Interviewer: The target is a GST N-terminal domain-containing protein from Actinomycetota: MPDRIMYVKPACPYCEGMRERLQGEGLDWEERDATTRPDWREELFSHSPRGVVPTVVEADGGVTVGLDGHG

The starting nanobody, numbered sequentially, is: EVQLQASGGGLVQPGGSLRLSCAASGITSRIYLESWYRQAPGKQREVVATIDSDGDTAYQDSVEGRFTISRDMAKNTVYLQMNSLKPEDTAVYFCNARTGVSPRGEYWGQGTQVTVSS

Structure prediction before any mutation:
Amino acid sequence: MPDRIMYVKPACPYCEGMRERLQGEGLDWEERDATTRPDWREELFSHSPRGVVPTVVEADGGVTVGLDGHG
Amino acid sequence: EVQLQASGGGLVQPGGSLRLSCAASGITSRIYLESWYRQAPGKQREVVATIDSDGDTAYQDSVEGRFTISRDMAKNTVYLQMNSLKPEDTAVYFCNARTGVSPRGEYWGQGTQVTVSS
């Protein structure tokens, strides 16, 4: 299982900001574009009620919606 | 409570078309995402199409260009227009509506059978 999943969309400045934060913290993650695949879109909405990106889901089940509340 | 009624399945020949309907009632919260799933015999249930509250859609690669999800807001009904049907589209189709995070924000309709005979 991936340790960390980030749901994203194209042309998303807050998604870029989250990438920079995770990279700066030395963390690994898998990205899922929630605009193209309906399975990834359902996953996003199951964790993030308005489908906000970025949304990061941790291996332990922790969910961060948006970058400092932005998305 | 939200109730979903799926209908429109049937038996068709390859290349045929069907239109599935999913009528929603008992809506007390905003619906953020509506989806069609299908489950073929011996396989896991999979999502084939979604539509969100802004009208943005996404499709599984195997159905893109052939299936169209749409919504009639006045009737609280979501449709799946299925064209150019193939035997691999044979499955029970389920509609789903999401008002919040899983599992409490997720509602399912009963399945409707689609059979494409070769």
């Amino acid at each position: 299982m991936p340790d960390r999943i980030m749901y994203v969309k194209p042309a998303c400045p807050y998604c870029e900001g989250m990438r920079e934060r995770l990279q700066g913290e030395g963390l690994d993650w898998e990205e899922r574009d929630a605009t193209t695949r309906p399975d990834w879109r359902e996953e996003l909405f199951s964790h993030s009620p308005r489908g906000v990106v970025p949304t990061v889901v941790e291996a332990d089940g922790g969910v961060t919606v948006g970058l400092d509340g932005h998305g | 409570e939200v109730q979903l009624q799926a209908s429109g399945g049937g038996l068709v020949q390859p290349g045929g078309s069907l239109r599935l309907s999913c009528a929603a009632s008992g809506i007390t919260s905003r619906i953020y995402l509506e989806s069609w799933y299908r489950q073929a015999p011996g396989k896991q249930r999979e999502v084939v199409a979604t539509i969100d509250s802004d009208g943005d859609t996404a499709y599984q690669d195997s159905v893109e260009g052939r299936f169209t999800i749409s919504r009639d807001m006045a009737k609280n009904t979501v449709y799946l227009q299925m064209n150019s049907l193939k035997p691999e589209d044979t499955a029970v189709y389920f509609c789903n509506a999401r008002t919040g995070v899983s599992p409490r924000g997720e509602y399912w309709g009963q399945g409707t059978q689609v059979t494409v005979s070769s």

All structures and binding outcomes here are computed, and none has been measured.

What does D52R+A58D do in the binder's CDR2?

Designer: Predicted binding is much weaker, with no reliable pose. In the starting design, our parent, Asp52 forms a salt bridge with target Arg41 and Ala58 rests on target Pro38. Arginine could repel Arg41, and aspartate may suit the nonpolar ring poorly.

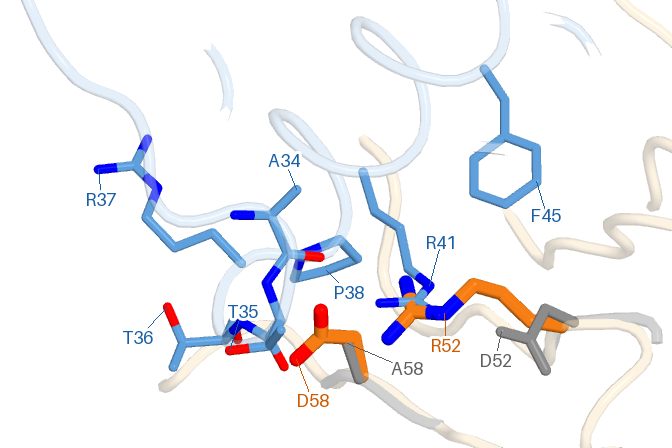
D52R+A58D overlaid on the parent's pose near target Pro38 and Arg41, with old side chains gray, new ones orange and target residues blue. The close-ups each come from a single predicted structure, whose polar contacts are dashed; the text goes by what most predictions agree on, which may be fewer bonds.

Interviewer: And D52L alone?

Designer: The calculation strongly disfavors it and finds no dependable pose. Leucine is near aspartate in size but cannot pair with target Arg41, suggesting that the negative charge matters.

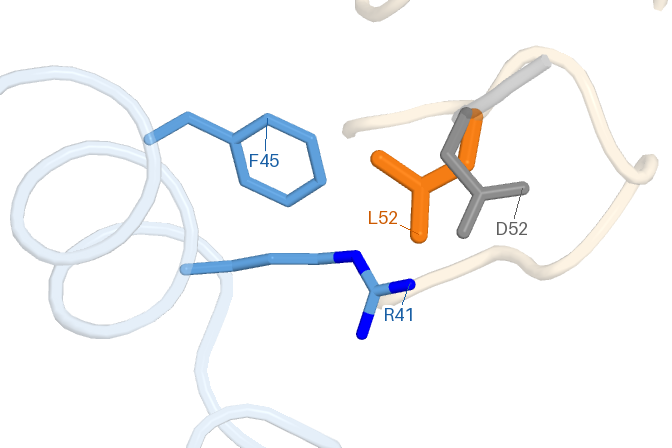
D52L overlaid on the parent's pose, with target Arg41 and Phe45.

Interviewer: What about Y32K+V101P?

Designer: It is expected to hurt badly. The parent's Tyr32, in CDR1, lies against target Phe45 and Arg50, while Val101, in CDR3, meets target Ser46, His47 and Pro49. Lysine might repel Arg50, or proline distort the loop, but the candidate's placement is too uncertain to tell.

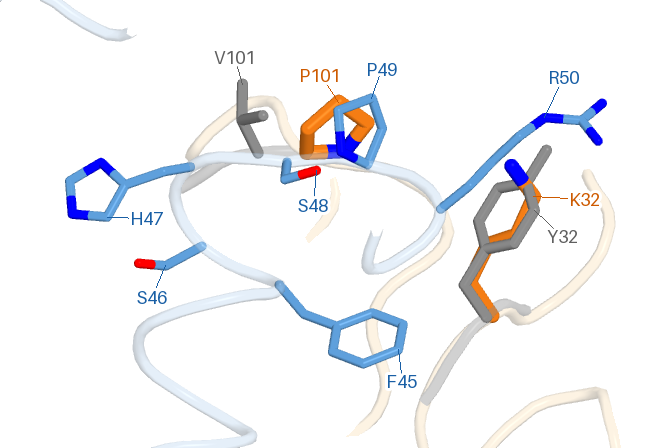
Y32K+V101P overlaid on the parent's pose, with target Phe45 through Arg50.

Interviewer: How does T57P fare in CDR2?

Designer: Predicted binding is stronger, and this becomes the parent. Thr57 only grazes target Thr35, and Pro57 only grazes target Arg41, so contacts don't explain the gain. Proline may stiffen the loop in a useful shape.

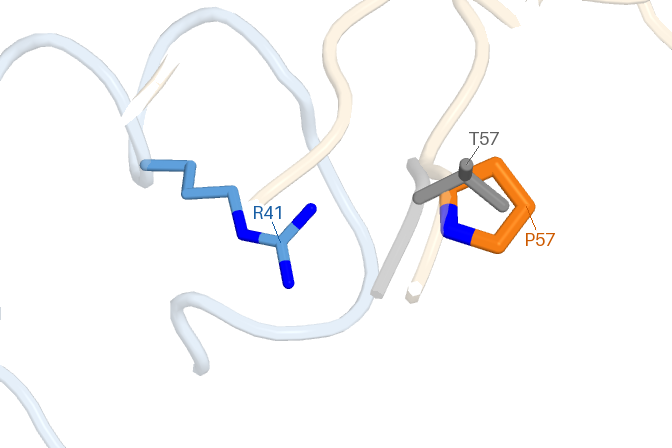
T57P beside target Arg41.

Interviewer: What happens with Y32N+E106R?

Designer: The calculation favors it, so both substitutions carry forward. Asn32 keeps tyrosine's contact with target Phe45, leaves target Arg50 and hydrogen-bonds to the backbone of target Pro49. In CDR3, Glu106 has no steady partner, whereas Arg106 forms a salt bridge with target Glu42. Binder Thr50 gains target Arg41, although binder Val101 and Ser102 let go of target Ser46. Either substitution could be responsible.

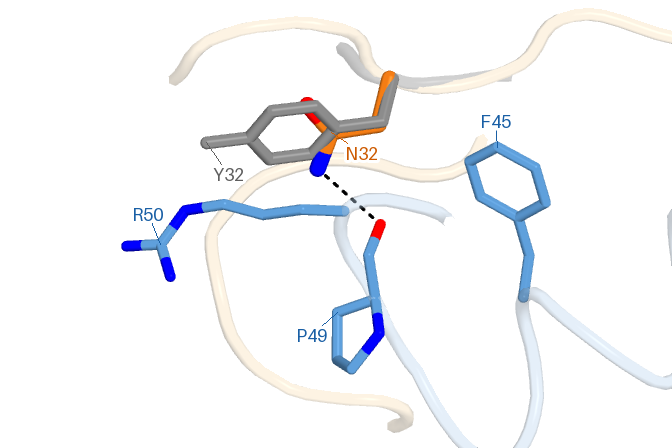
Y32N with target Phe45, Pro49 and Arg50.

Interviewer: And N32M?

Designer: Predicted binding is essentially unchanged, and the parent keeps Asn32. Methionine gives up the hydrogen bond to target Pro49 but lies against target Phe45 and Arg50. Packing can apparently stand in for that bond.

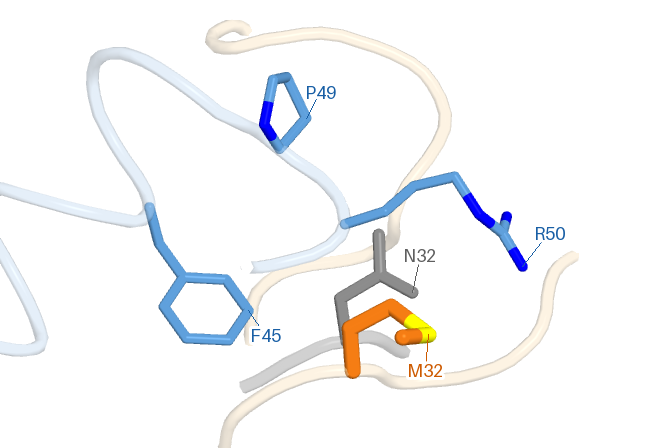
N32M with target Phe45, Pro49 and Arg50.

Interviewer: Next door in CDR1, what does L33Y do?

Designer: It is expected to hurt considerably. Leu33 nestles against Arg41, Glu42 and Phe45 on a target helix. Tyrosine adds a hydrogen bond to Glu42 but loses Arg41, while binder Thr50 and Ala58 lose target Arg41 and Pro38, respectively. The larger ring may push CDR2 away.

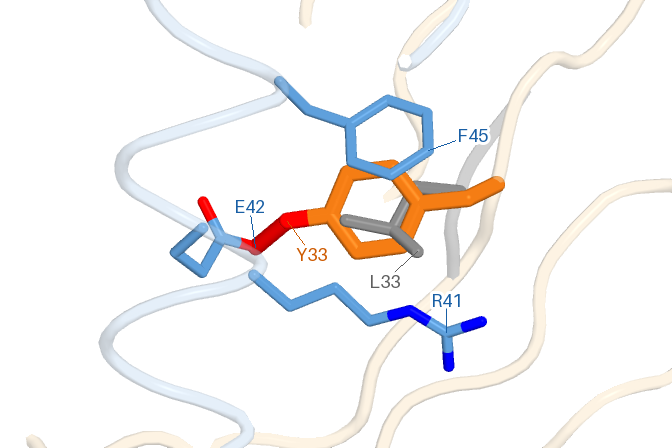
L33Y with target Arg41, Glu42 and Phe45.

Interviewer: How about S35A+G100A?

Designer: Predicted binding is weaker. Binder Ser35 hydrogen-bonds to target Glu42, which alanine cannot do, and binder Leu33 also loses that glutamate. CDR3 position 100 only skims the target either way. Binder Asp56 gains a salt bridge with target Arg41, but the missing hydroxyl plausibly outweighs it.

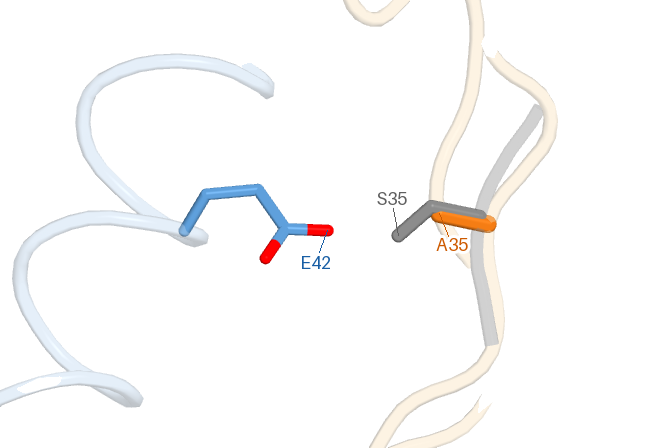
S35A beside target Glu42.

Interviewer: What comes of I51P+D56K in CDR2?

Designer: It is heavily disfavored by the calculation, with no credible pose. The parent's Ile51 hardly meets target Arg41, while Asp56 makes a backbone hydrogen bond to it. Proline could disrupt the binder's strand, and lysine brings positive charge toward the arginine.

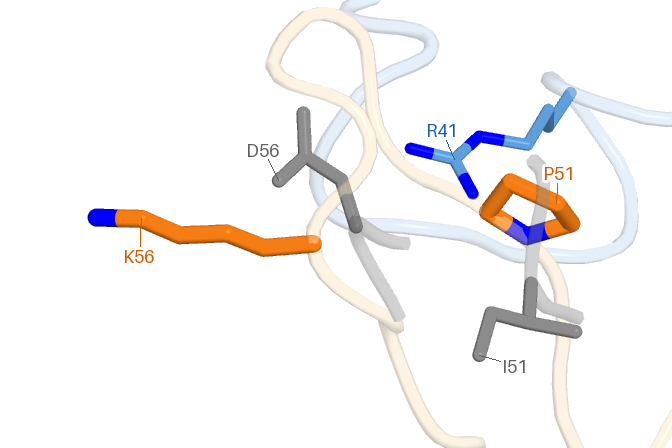
I51P+D56K overlaid on the parent's pose near target Arg41.

Interviewer: And P57A?

Designer: That is expected to hurt, so Pro57 stays. Both residues merely brush target Thr35 and Arg41. With proline ahead of both threonine and alanine, its backbone constraint is a likelier explanation than contact.

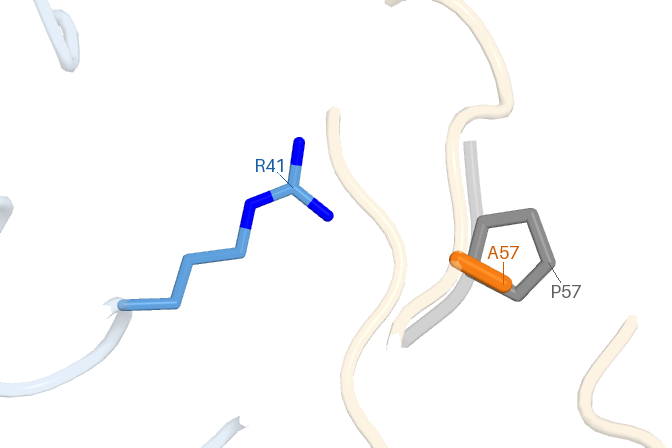
P57A beside target Arg41.

Interviewer: What about L33F+R106E?

Designer: Predicted binding falls sharply, and no trustworthy pose emerges. Phenylalanine may crowd Leu33's place on the target helix, while glutamate removes Arg106's salt bridge with target Glu42. Their effects cannot be separated here.

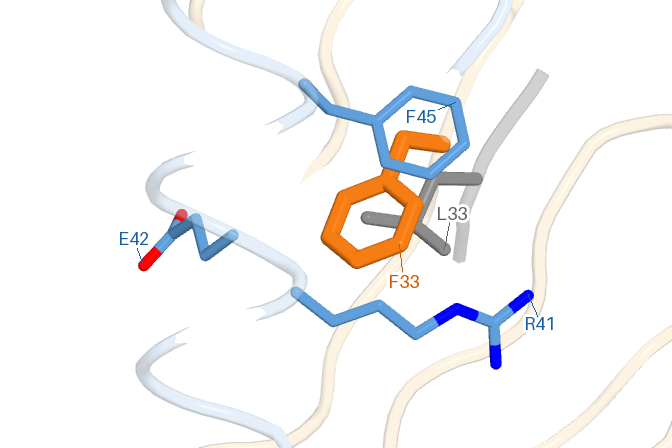
L33F with target Arg41, Glu42 and Phe45.

Interviewer: And L33F+D52A?

Designer: The calculation strongly disfavors this too. Phe33 retains leucine's partners, but Ala52 loses the salt bridge and scarcely reaches target Arg41. Binder Asn32, Thr50 and Ala58 also lose packing. Removing the charge fits the D52L result, though the ring may contribute.

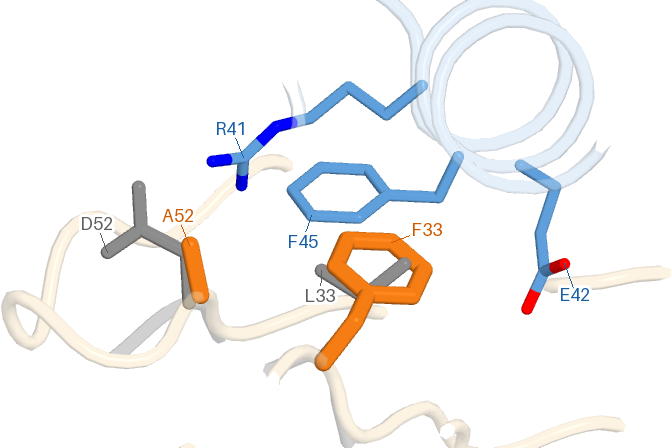
L33F+D52A with target Arg41, Glu42 and Phe45.

Interviewer: How does S35H+Y59V fare?

Designer: Predicted binding is far weaker, without a convincing pose. Histidine may be too bulky to reproduce Ser35's hydrogen bond to target Glu42. Tyr59, in CDR2, only brushes target Thr36 and Pro38, but could support the binder's own fold.

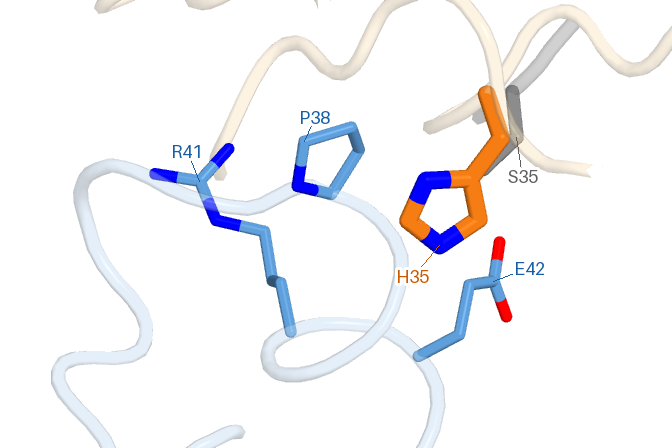
S35H overlaid on the parent's pose, with target Pro38, Arg41 and Glu42.

Interviewer: What does A58L+V101Y do?

Designer: It is expected to help, and becomes the parent. Where Ala58 meets only target Pro38, leucine extends across target Thr35, Thr36, Pro38 and Arg41. Val101 by now just grazes the target, whereas tyrosine rests against target Arg50 and hydrogen-bonds to it. Binder Asp56 gains a salt bridge with target Arg41 as binder Thr50 loses its packing there. Both larger side chains seem to fill available space, so neither gets sole credit.

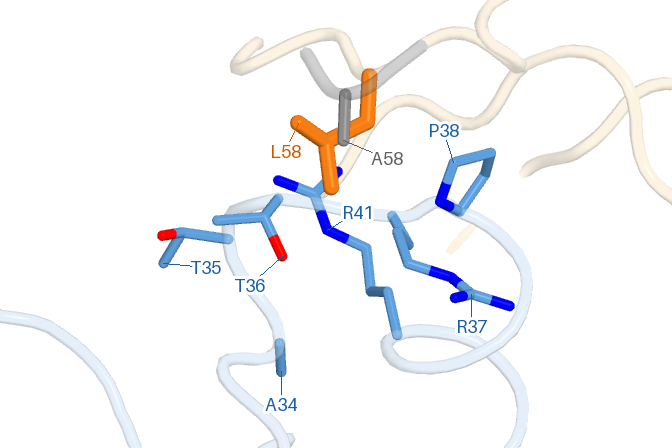
A58L with target Ala34 through Pro38 and Arg41.

Interviewer: And P103I+R106E in CDR3?

Designer: Predicted binding is much weaker, and the binder shifts position. The parent's Pro103 sits against target Pro49, and Arg106 pairs with target Glu42. Neither replacement holds a steady contact. Both charge reversal and altered loop shape could matter.

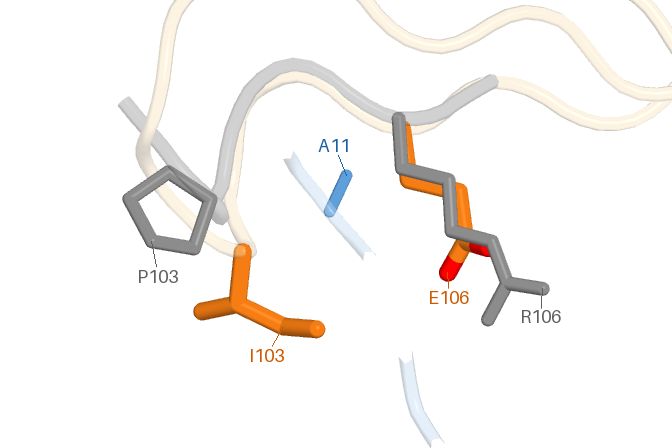
P103I+R106E with the parent laid onto the new pose, showing target Ala11.

Interviewer: What about R30I+L58A?

Designer: The calculation disfavors it heavily and gives no reliable pose. Arg30, in CDR1, lies against target Arg50 despite their like charges, and alanine would surrender Leu58's reach around target Pro38. Earlier parents tolerate Ala58, so Arg30 may matter, but it is never changed alone.

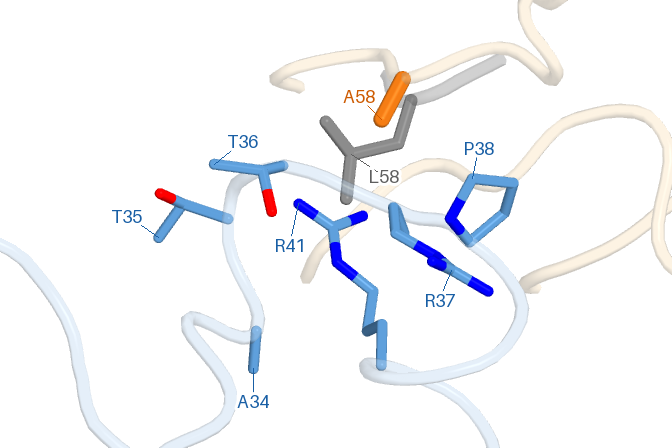
L58A overlaid on the parent's pose, with target Ala34 through Pro38 and Arg41.

Interviewer: Which design comes out best overall?

Designer: The one carrying Y32N+T57P+A58L+V101Y+E106R. Its predicted binding is far stronger than the starting design's, with a confidently modelled interface.

Its sequence is: EVQLQASGGGLVQPGGSLRLSCAASGITSRINLESWYRQAPGKQREVVATIDSDGDPLYQDSVEGRFTISRDMAKNTVYLQMNSLKPEDTAVYFCNARTGYSPRGRYWGQGTQVTVSS

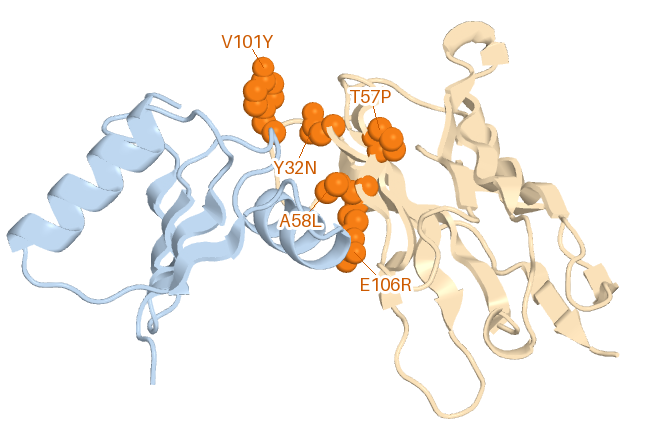
The final complex, with the target pale blue, the binder pale orange and side chains differing from the start as orange spheres.

Interviewer: What does this target want from a binder?

Designer: The predictions favor complementary charges around the target helix bearing Arg41 and Glu42. Arg41 is met by binder Asp52 and Asp56. Glu42 takes salt bridges from binder Arg98 and Arg106, and hydrogen bonds from Ser35 and framework Tyr37. Binder Leu33 fits against that helix, while Leu58 and framework Val47 cover target Pro38.

At the target's Pro49 and Arg50 loop, the favored design uses binder Tyr101, Pro103 and Arg30, with asparagine or methionine serving at position 32. Proline is preferred at 57, probably for shape.

The predictions argue against removing the charge at binder position 52 or putting tyrosine at 33. Less certainly, because the substitutions come in pairs, they discourage phenylalanine at 33, replacing Ser35, and reversing the charges of Asp56 or Arg106.